The starting design is a 126-residue nanobody against a DUF1579 domain-containing protein from Bacteroidota. It binds in the model mainly through its CDR3 loop, which lies across target strands and neighbouring loops, with support from CDR1 and CDR2.

Target: MKTMNSMRLGMMLAGMLLMTGLKPREVPFTPKRHTIPEAKRALATSIIGRWITQTTTVAKNGSPAKSIIGSDVYQWSPDGNFIVHTAYGIGDNGPFGAMEIIGYNPETGDFSSYNFNPDGTFNIDKLTISGNTWVWTGKEVRSTGTLSADRRTLTVKHEITSDGKHYEPHMNGLLTRGAEY

Starting design: QVQLVESGGGLVQAGGSLRLSCAASGRTSSINFMGWFRQAQGKEREFVATIRRSSGNTYYTNSVKGRFTISRDDATNTVYLQMNSLKPEDTAIYYCAALLTPLYGFLPSASAVRYWGQGTQVTVSS

Predicted starting complex, target first:
Amino acid sequence: MKTMNSMRLGMMLAGMLLMTGLKPREVPFTPKRHTIPEAKRALATSIIGRWITQTTTVAKNGSPAKSIIGSDVYQWSPDGNFIVHTAYGIGDNGPFGAMEIIGYNPETGDFSSYNFNPDGTFNIDKLTISGNTWVWTGKEVRSTGTLSADRRTLTVKHEITSDGKHYEPHMNGLLTRGAEY
Amino acid sequence: QVQLVESGGGLVQAGGSLRLSCAASGRTSSINFMGWFRQAQGKEREFVATIRRSSGNTYYTNSVKGRFTISRDDATNTVYLQMNSLKPEDTAIYYCAALLTPLYGFLPSASAVRYWGQGTQVTVSS
């Protein structure tokens, strides 16, 4: 989908309108925001920014823990209605990337997490944010993030389940704020 | 609670092909990933390939991409490993495995396996 055509057209038309006396058509650049409650928006805003992520597997059955370093970037969409999260890392099989869209669900009073995975699969998690605690709950994985008091560190426990009731440790994430621009 | 039985191993010349099969029985409804590990003499078991049974999405270690194809038959709870263009370094005992959900960025290790098969020998002669 293209989102830039209107701005280019407006610039070309401005030159022509000087010759005719017509004004360019006004194009709004501040989209109307959804009615995300202010308290919920403030909580969600705490994740915005660039993070350097160390992900470490849990040592099991004689296999040692392994770690990778990645990048996680969270940004509000231009209309302020969604958080767009892009992830990138270099793993055992080379580079991988993923995308998450976080949106507010007024029926539940909480967020939904829409995940686009490196293997082309898609899943939806429930996302609950309470104080400094973020909980993503999916069919097979539950992820619990704890934001530090200074908001510069997010520690995530990833747990896995086969029955939706019993969870085992799977891996841990440590997100640290990267350089600000 | 899950039994995995491999078949199809054997001796083949380099450049040849083999097809491994793994039939799962028991409480298979909780198994969403099945796949293959291999162990060459004197080495640790290494991940080869896995398939998500619900979607058919596949995962491979780099050294077998383009040569090996994992597939499934959900009606019979069976997965297959088609091994083409075999090389002497593919010689190993191949183990069927029922796995935890793979983590993106990591090859599955033996610690991700809930159930193992007995193994089938594949020998590739030069």

Numbering is sequential along each chain, without antibody conventions. All structures and outcomes here are computed, not measured. Each variant changes the binder and is compared with the reference, the best design so far.

## F106R + S109T + R114E

Phe106 rests on the target's Thr55, Thr57 and Lys66 to Ile68, Ser109 grazes its Ser63, and Arg114 hydrogen-bonds to its Ser162. Does predicted binding improve?

Result: No, it declines sharply, and no reliable pose emerges. Arginine probably suits the phenylalanine's site poorly, being charged and close to the target's Lys66.

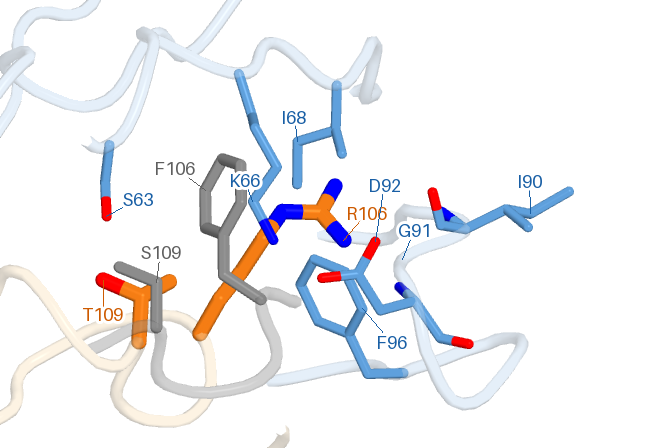
F106R + S109T laid onto the earlier pose near target Ser63, Lys66 and Ile68, with old side chains gray, new ones orange and target residues blue. These views use one predicted model apiece and draw its polar contacts as dashes; the text counts only contacts that most of the models share.

## N32R + L100S + P108L

Asn32 hydrogen-bonds to the target's Glu140, Leu100 brushes its Ile160, and Pro108 has no lasting partner. Which way, if any, does predicted binding move?

Result: Strongly upward, and this becomes the reference. The pose shifts, and Arg32 forms a salt bridge with target Asp119, while Ser100 makes no consistent contact. Leu108 lies against target Asp92 and Asn93 and bonds to Asp92 through its backbone. Unlike proline, leucine has a backbone NH to donate, which may help.

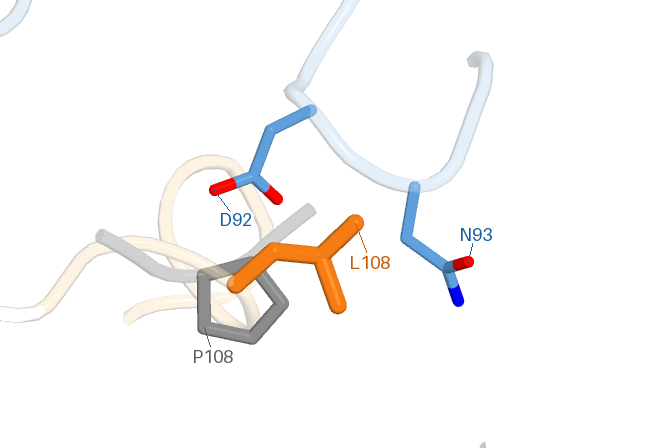
P108L beside target Asp92 and Asn93, with the old binder laid onto the variant's pose.

## Y59H + L103N + S111Q

Tyr59 skims the target's Asn93, Leu103 sits against its His170 and Met171, and Ser111 hydrogen-bonds to its Thr57 and Pro64 backbone. Does the variant retain, exceed or fall short of the reference's predicted binding?

Result: It falls far short, with no dependable pose. Asparagine may be too polar for the methionine contact, and glutamine too long for serine's niche.

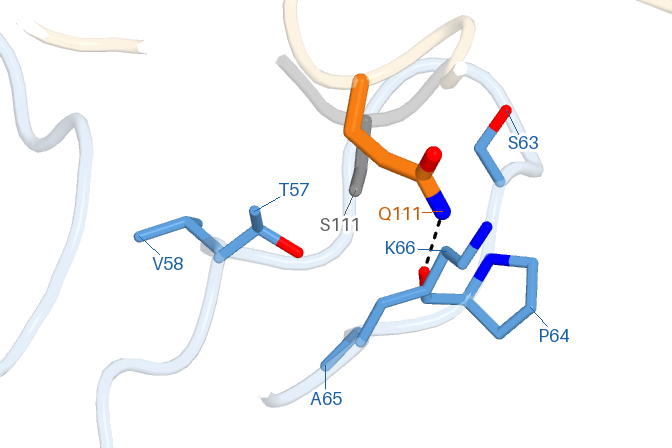
S111Q near target Thr57, Ser63 and Pro64.

## Y59L + Y104I

Tyr59 has only its light contact with target Asn93. Tyr104 covers target Phe96 and Asn117 to Asp119, hydrogen-bonding to the last. Is the interaction likely to be reinforced?

Result: No, it is predicted to be badly undermined, and the model cannot place the binder with confidence. Isoleucine lacks a hydroxyl, which may matter beside the target's aspartate.

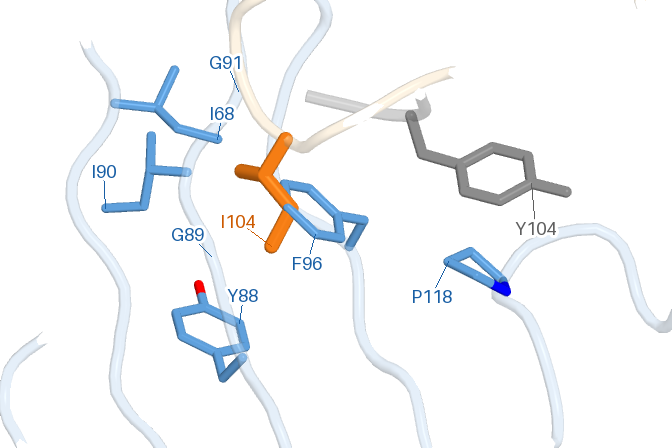
Y104I laid onto the earlier pose near target Phe96 and Pro118.

## L103F + Y104T

Leu103 touches the target's His170 and Met171, while Tyr104 spans its Phe96 and Asn117 to Asp119. Would you expect these changes to destabilise the complex?

Result: No, the complex is predicted to be more stable, and both carry forward. Phe103 reaches the target's hydrophobic Ile68, Phe96 and Met171. Thr104 stays against target Pro118 and Asp119 and adds a backbone bond to Asn93. Plausibly, the smaller threonine makes room for the new ring while keeping a polar group.

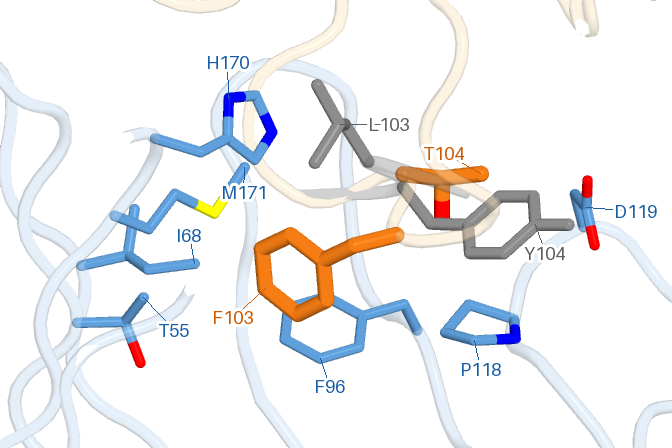
L103F + Y104T among target Ile68, Phe96, Pro118, Asp119 and Met171.

## F103W + T104I + L107W

Phe103 occupies that hydrophobic patch, Thr104 touches target Pro118 and Asp119, and Leu107 rests on target Asn93 with a backbone bond to Asp92. Are these changes deleterious to predicted binding?

Result: Yes, severely, and no credible pose remains. Two tryptophans may overcrowd the loop, and isoleucine again removes the hydroxyl at 104.

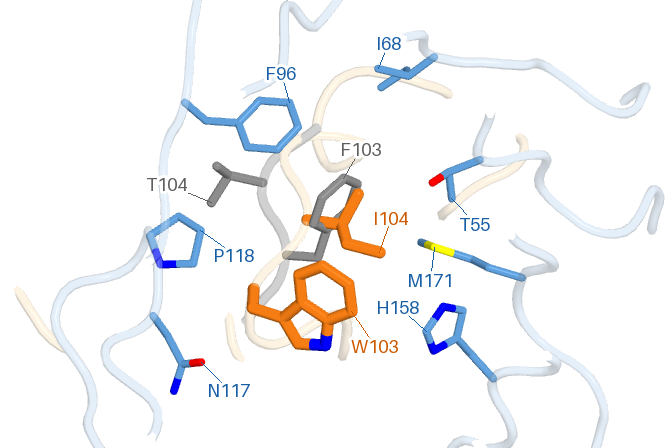
F103W + T104I near target Ile68, Phe96, Pro118 and Met171.

## S30R + F103Y + Y115Q

Ser30 grazes the target's Glu140, Phe103 contacts its Ile68, Phe96 and Met171, and Tyr115 hydrogen-bonds to its Ser162. Is predicted binding improved?

Result: No, it drops steeply. Arg30 approaches the like-charged target Lys139, and Gln115 loses its partner. Tyr103 touches target Phe96 and Pro118 but leaves Ile68 and Met171, suggesting that a hydroxyl fits that greasy site poorly.

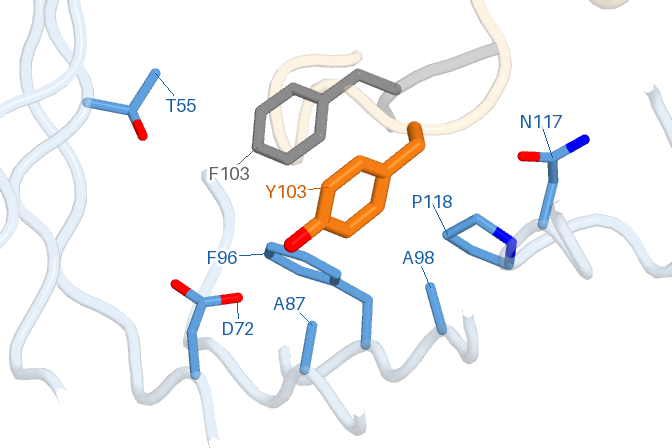
F103Y near target Phe96, Asn117 and Pro118.

## S109D + S111N + V113Y

Ser109 touches the target's Lys66 and bonds to its Asp92. Ser111 contacts its Thr57, Ser63 and Pro64, and Val113 brushes its Lys60. In what direction, if any, does predicted binding go?

Result: Upward, making this the reference. Asp109 hydrogen-bonds to target Thr57 and lies against Lys66, whose charge may suit it. Asn111 bonds to the target backbone at Lys60, Ser63 and Pro64, likely securing that loop. Tyr113 only skims target Asn61, which the binder's framework Arg45 now engages.

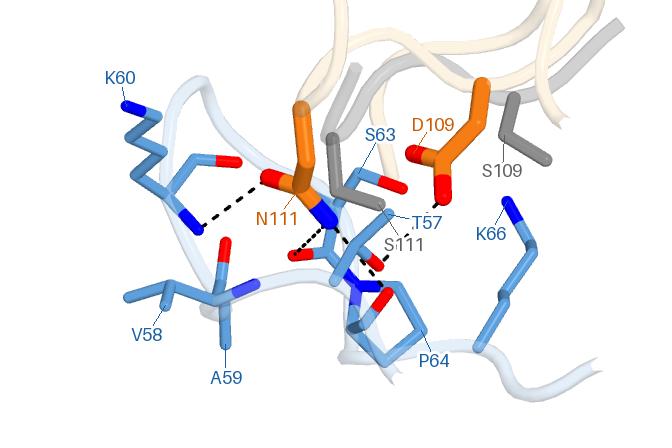
S109D + S111N beside target Thr57, Lys60, Ser63, Pro64 and Lys66.

## R27L + F103K + G105T

Arg27 bonds to the backbone of target Ser162, Phe103 fills the hydrophobic patch, and Gly105 pairs backbone to backbone with target Asp92. Is the reference's predicted binding retained, exceeded or missed?

Result: It is missed by a wide margin. Leu27 loses contact, and Lys103 merely brushes target Asn117 and Pro118. Thr105 keeps the backbone bond and reaches target Ile68 and Phe96, but that probably cannot replace the lost ring.

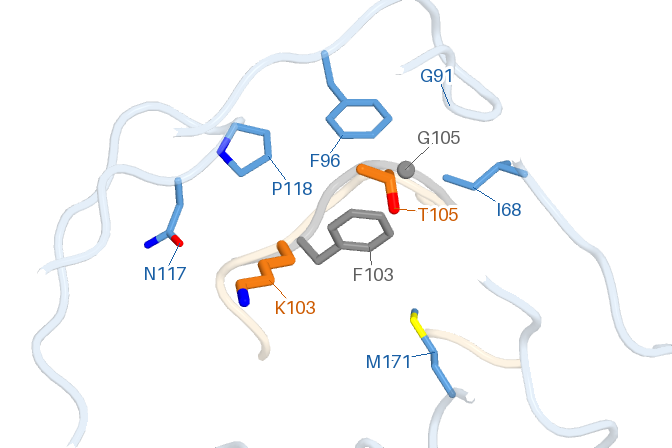
F103K + G105T near target Ile68, Phe96, Asn117 and Pro118.

## R32K + Y59N + F106V

Arg32 holds the target's Asp119 and Thr121, Tyr59 rests on its Asn93, and Phe106 stretches from its Thr55 to Ile68 and Met171. Are these changes likely to reinforce the interaction?

Result: No, it is predicted to weaken. Lys32 loses the salt bridge despite keeping the charge, Asn59 loses contact, and Val106 touches only target Thr57 and Ile68. All three side chains may lack the reach of those they replace.

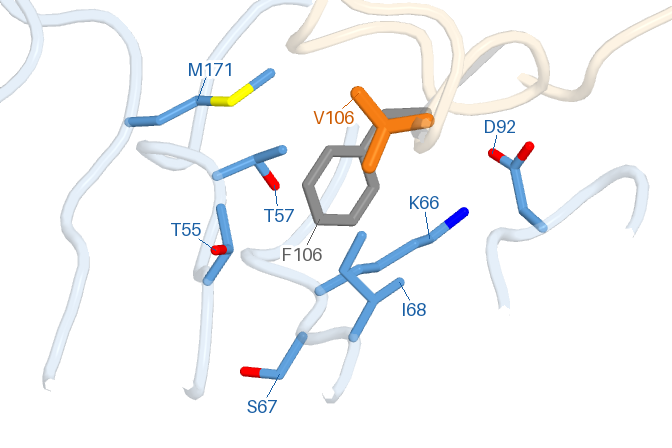
F106V near target Thr55, Thr57, Ile68 and Met171.

## S30F + F106L + D109N

Ser30 lightly touches target Glu140, Phe106 covers its broad site, and Asp109 contacts target Thr57 and Lys66. Should the complex be destabilised?

Result: Yes, the predicted loss is large. Phe30 rests on target Glu140, but Leu106 keeps only Ile68 and Met171, and Asn109 loses the Thr57 bond. The binder's Phe103 also leaves target Ile68 and Phe96. Hydrophobicity alone seems insufficient at 106.

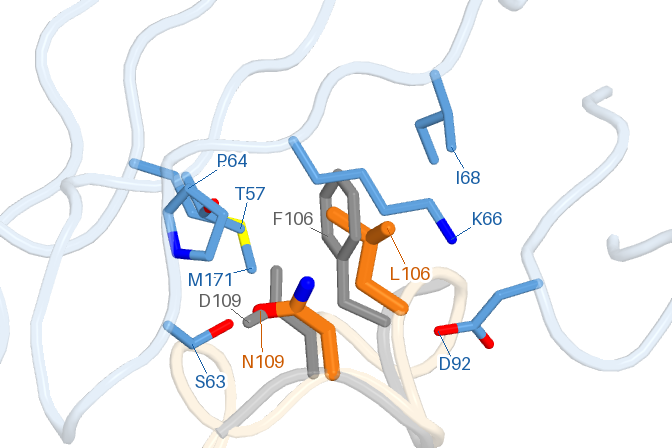
F106L + D109N near target Thr57, Lys66, Ile68 and Met171.

## G105Y + L108Y + R114G

Gly105 and Leu108 both make backbone bonds to target Asp92, and Leu108 also touches Asn93. Arg114 lies on target Ile160 and forms a salt bridge with Glu168. Is this combination deleterious?

Result: No, it is predicted to be about neutral, and the reference stays. Both tyrosines preserve the backbone bonds, and Tyr105 adds contact with target Ile68, Phe96 and Pro118. Gly114 gives up the salt bridge, so either gains offset losses or that bridge matters little.

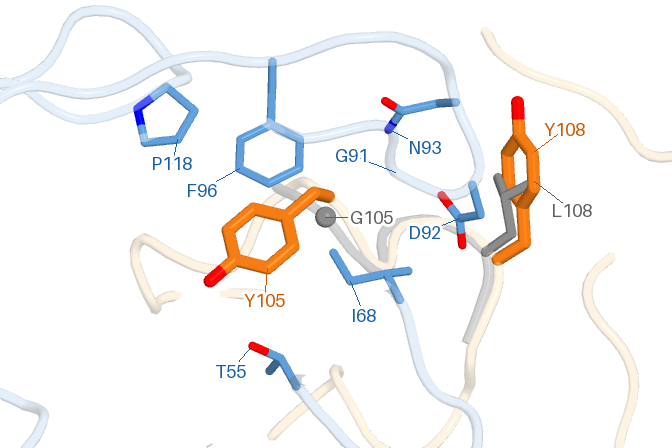
G105Y + L108Y near target Ile68, Asp92, Asn93 and Phe96.

## L108A + D109S

Leu108 leans on the target's Asp92 and Asn93, while Asp109 bonds to its Thr57 and touches its Lys66. Does the variant have better predicted binding?

Result: No, it is far worse. Ala108 keeps the backbone bond but loses target Asn93, and Ser109 only grazes its neighbours. Serine served in earlier references, so its effect may depend on the surrounding residues, or the loss of bulk at 108 may matter more.

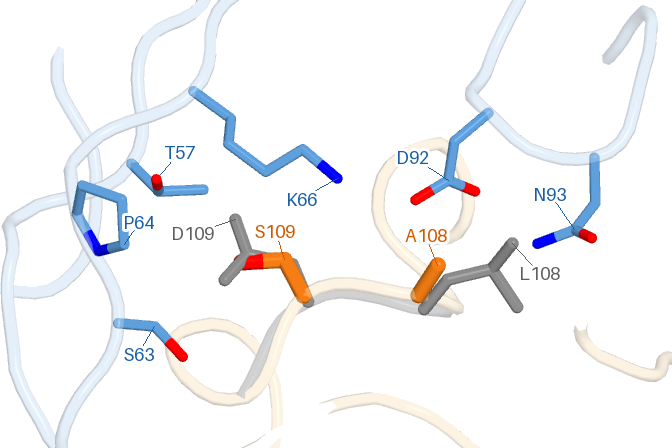
L108A + D109S near target Thr57, Lys66, Asp92 and Asn93.

## R52N + P102H + N111L

Arg52 touches target Asp119 and bonds to its backbone, Pro102 rests on target Asn117, and Asn111 makes several bonds to the target's Lys60 to Pro64 loop. Where do these changes take predicted binding?

Result: Far downward. Asn52 keeps its bond but loses the packing, and His102 still meets target Asn117. Leu111 touches the loop but its side chain cannot hydrogen-bond, a likely cause. The binder's Arg45 also releases target Asn61.

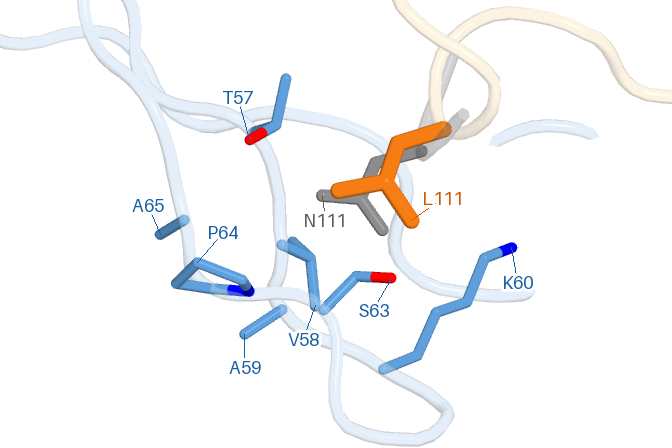
N111L beside target Thr57, Lys60, Ser63 and Pro64.

## Y59S + F103W + D109K

Tyr59 contacts the target's Asn93, Phe103 its Ile68, Phe96 and Met171, and Asp109 its Thr57 and Lys66. Does the variant match, exceed or fall short of the reference's predicted binding?

Result: It falls far short and adopts a different pose. Trp103 touches target Thr57 and Ile68, Ser59 bonds to target Asp163 and His166, and Lys109 forms salt bridges with target Glu100 and Asp125. Added bulk and a reversed charge beside target Lys66 may disfavor the earlier pose.

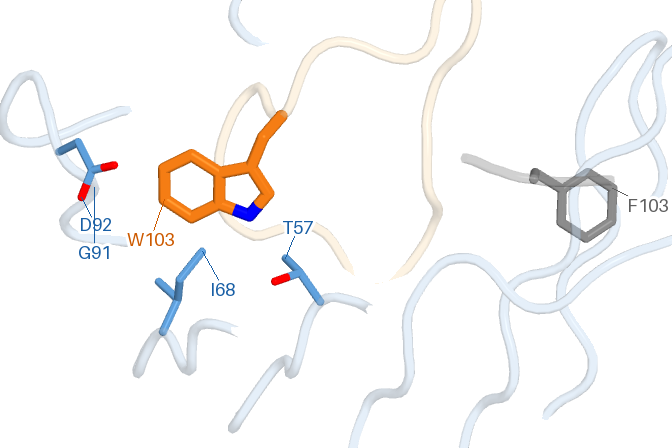
F103W near target Thr57 and Ile68, with the old binder laid onto the variant's pose.

## What the target wants

The best design combines N32R + L100S + L103F + Y104T + P108L + S109D + S111N + V113Y. Its modelled interface is confident, and its predicted binding far exceeds the start's.

Final design: QVQLVESGGGLVQAGGSLRLSCAASGRTSSIRFMGWFRQAQGKEREFVATIRRSSGNTYYTNSVKGRFTISRDDATNTVYLQMNSLKPEDTAIYYCAALSTPFTGFLLDANAYRYWGQGTQVTVSS

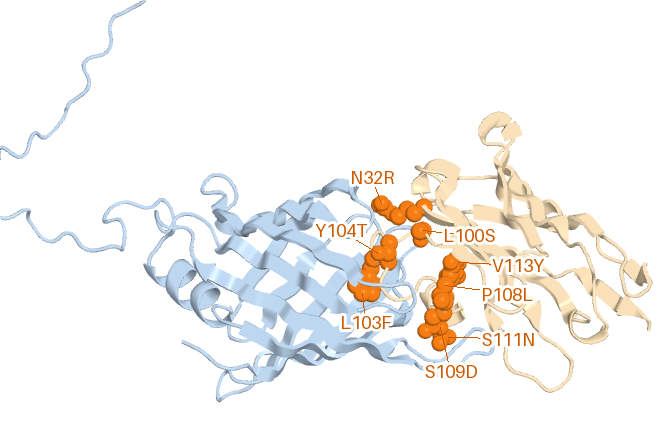
The final complex, with the target pale blue, the binder pale orange and changed side chains as orange spheres.

Because changes always come in groups, individual preferences remain inferences. The predictions favor phenylalanines at binder positions 103 and 106, covering the target's Ile68 and Met171 and, between them, its Phe96 and Thr57. Around this core they favor Arg32 facing target Asp119, threonine at 104, aspartate at 109 beside target Lys66, and asparagine at 111 to bond with the target's loop backbone.

The binder's backbone at 105, 107 and 108 holds target Asp92, with leucine or tyrosine at 108 also covering Asn93. Positions 105 and 114 appear to have some latitude. The predictions disfavor polar, charged or oversized residues at 103, smaller or charged ones at 106, isoleucine at 104, lysine at 109 and leucine at 111.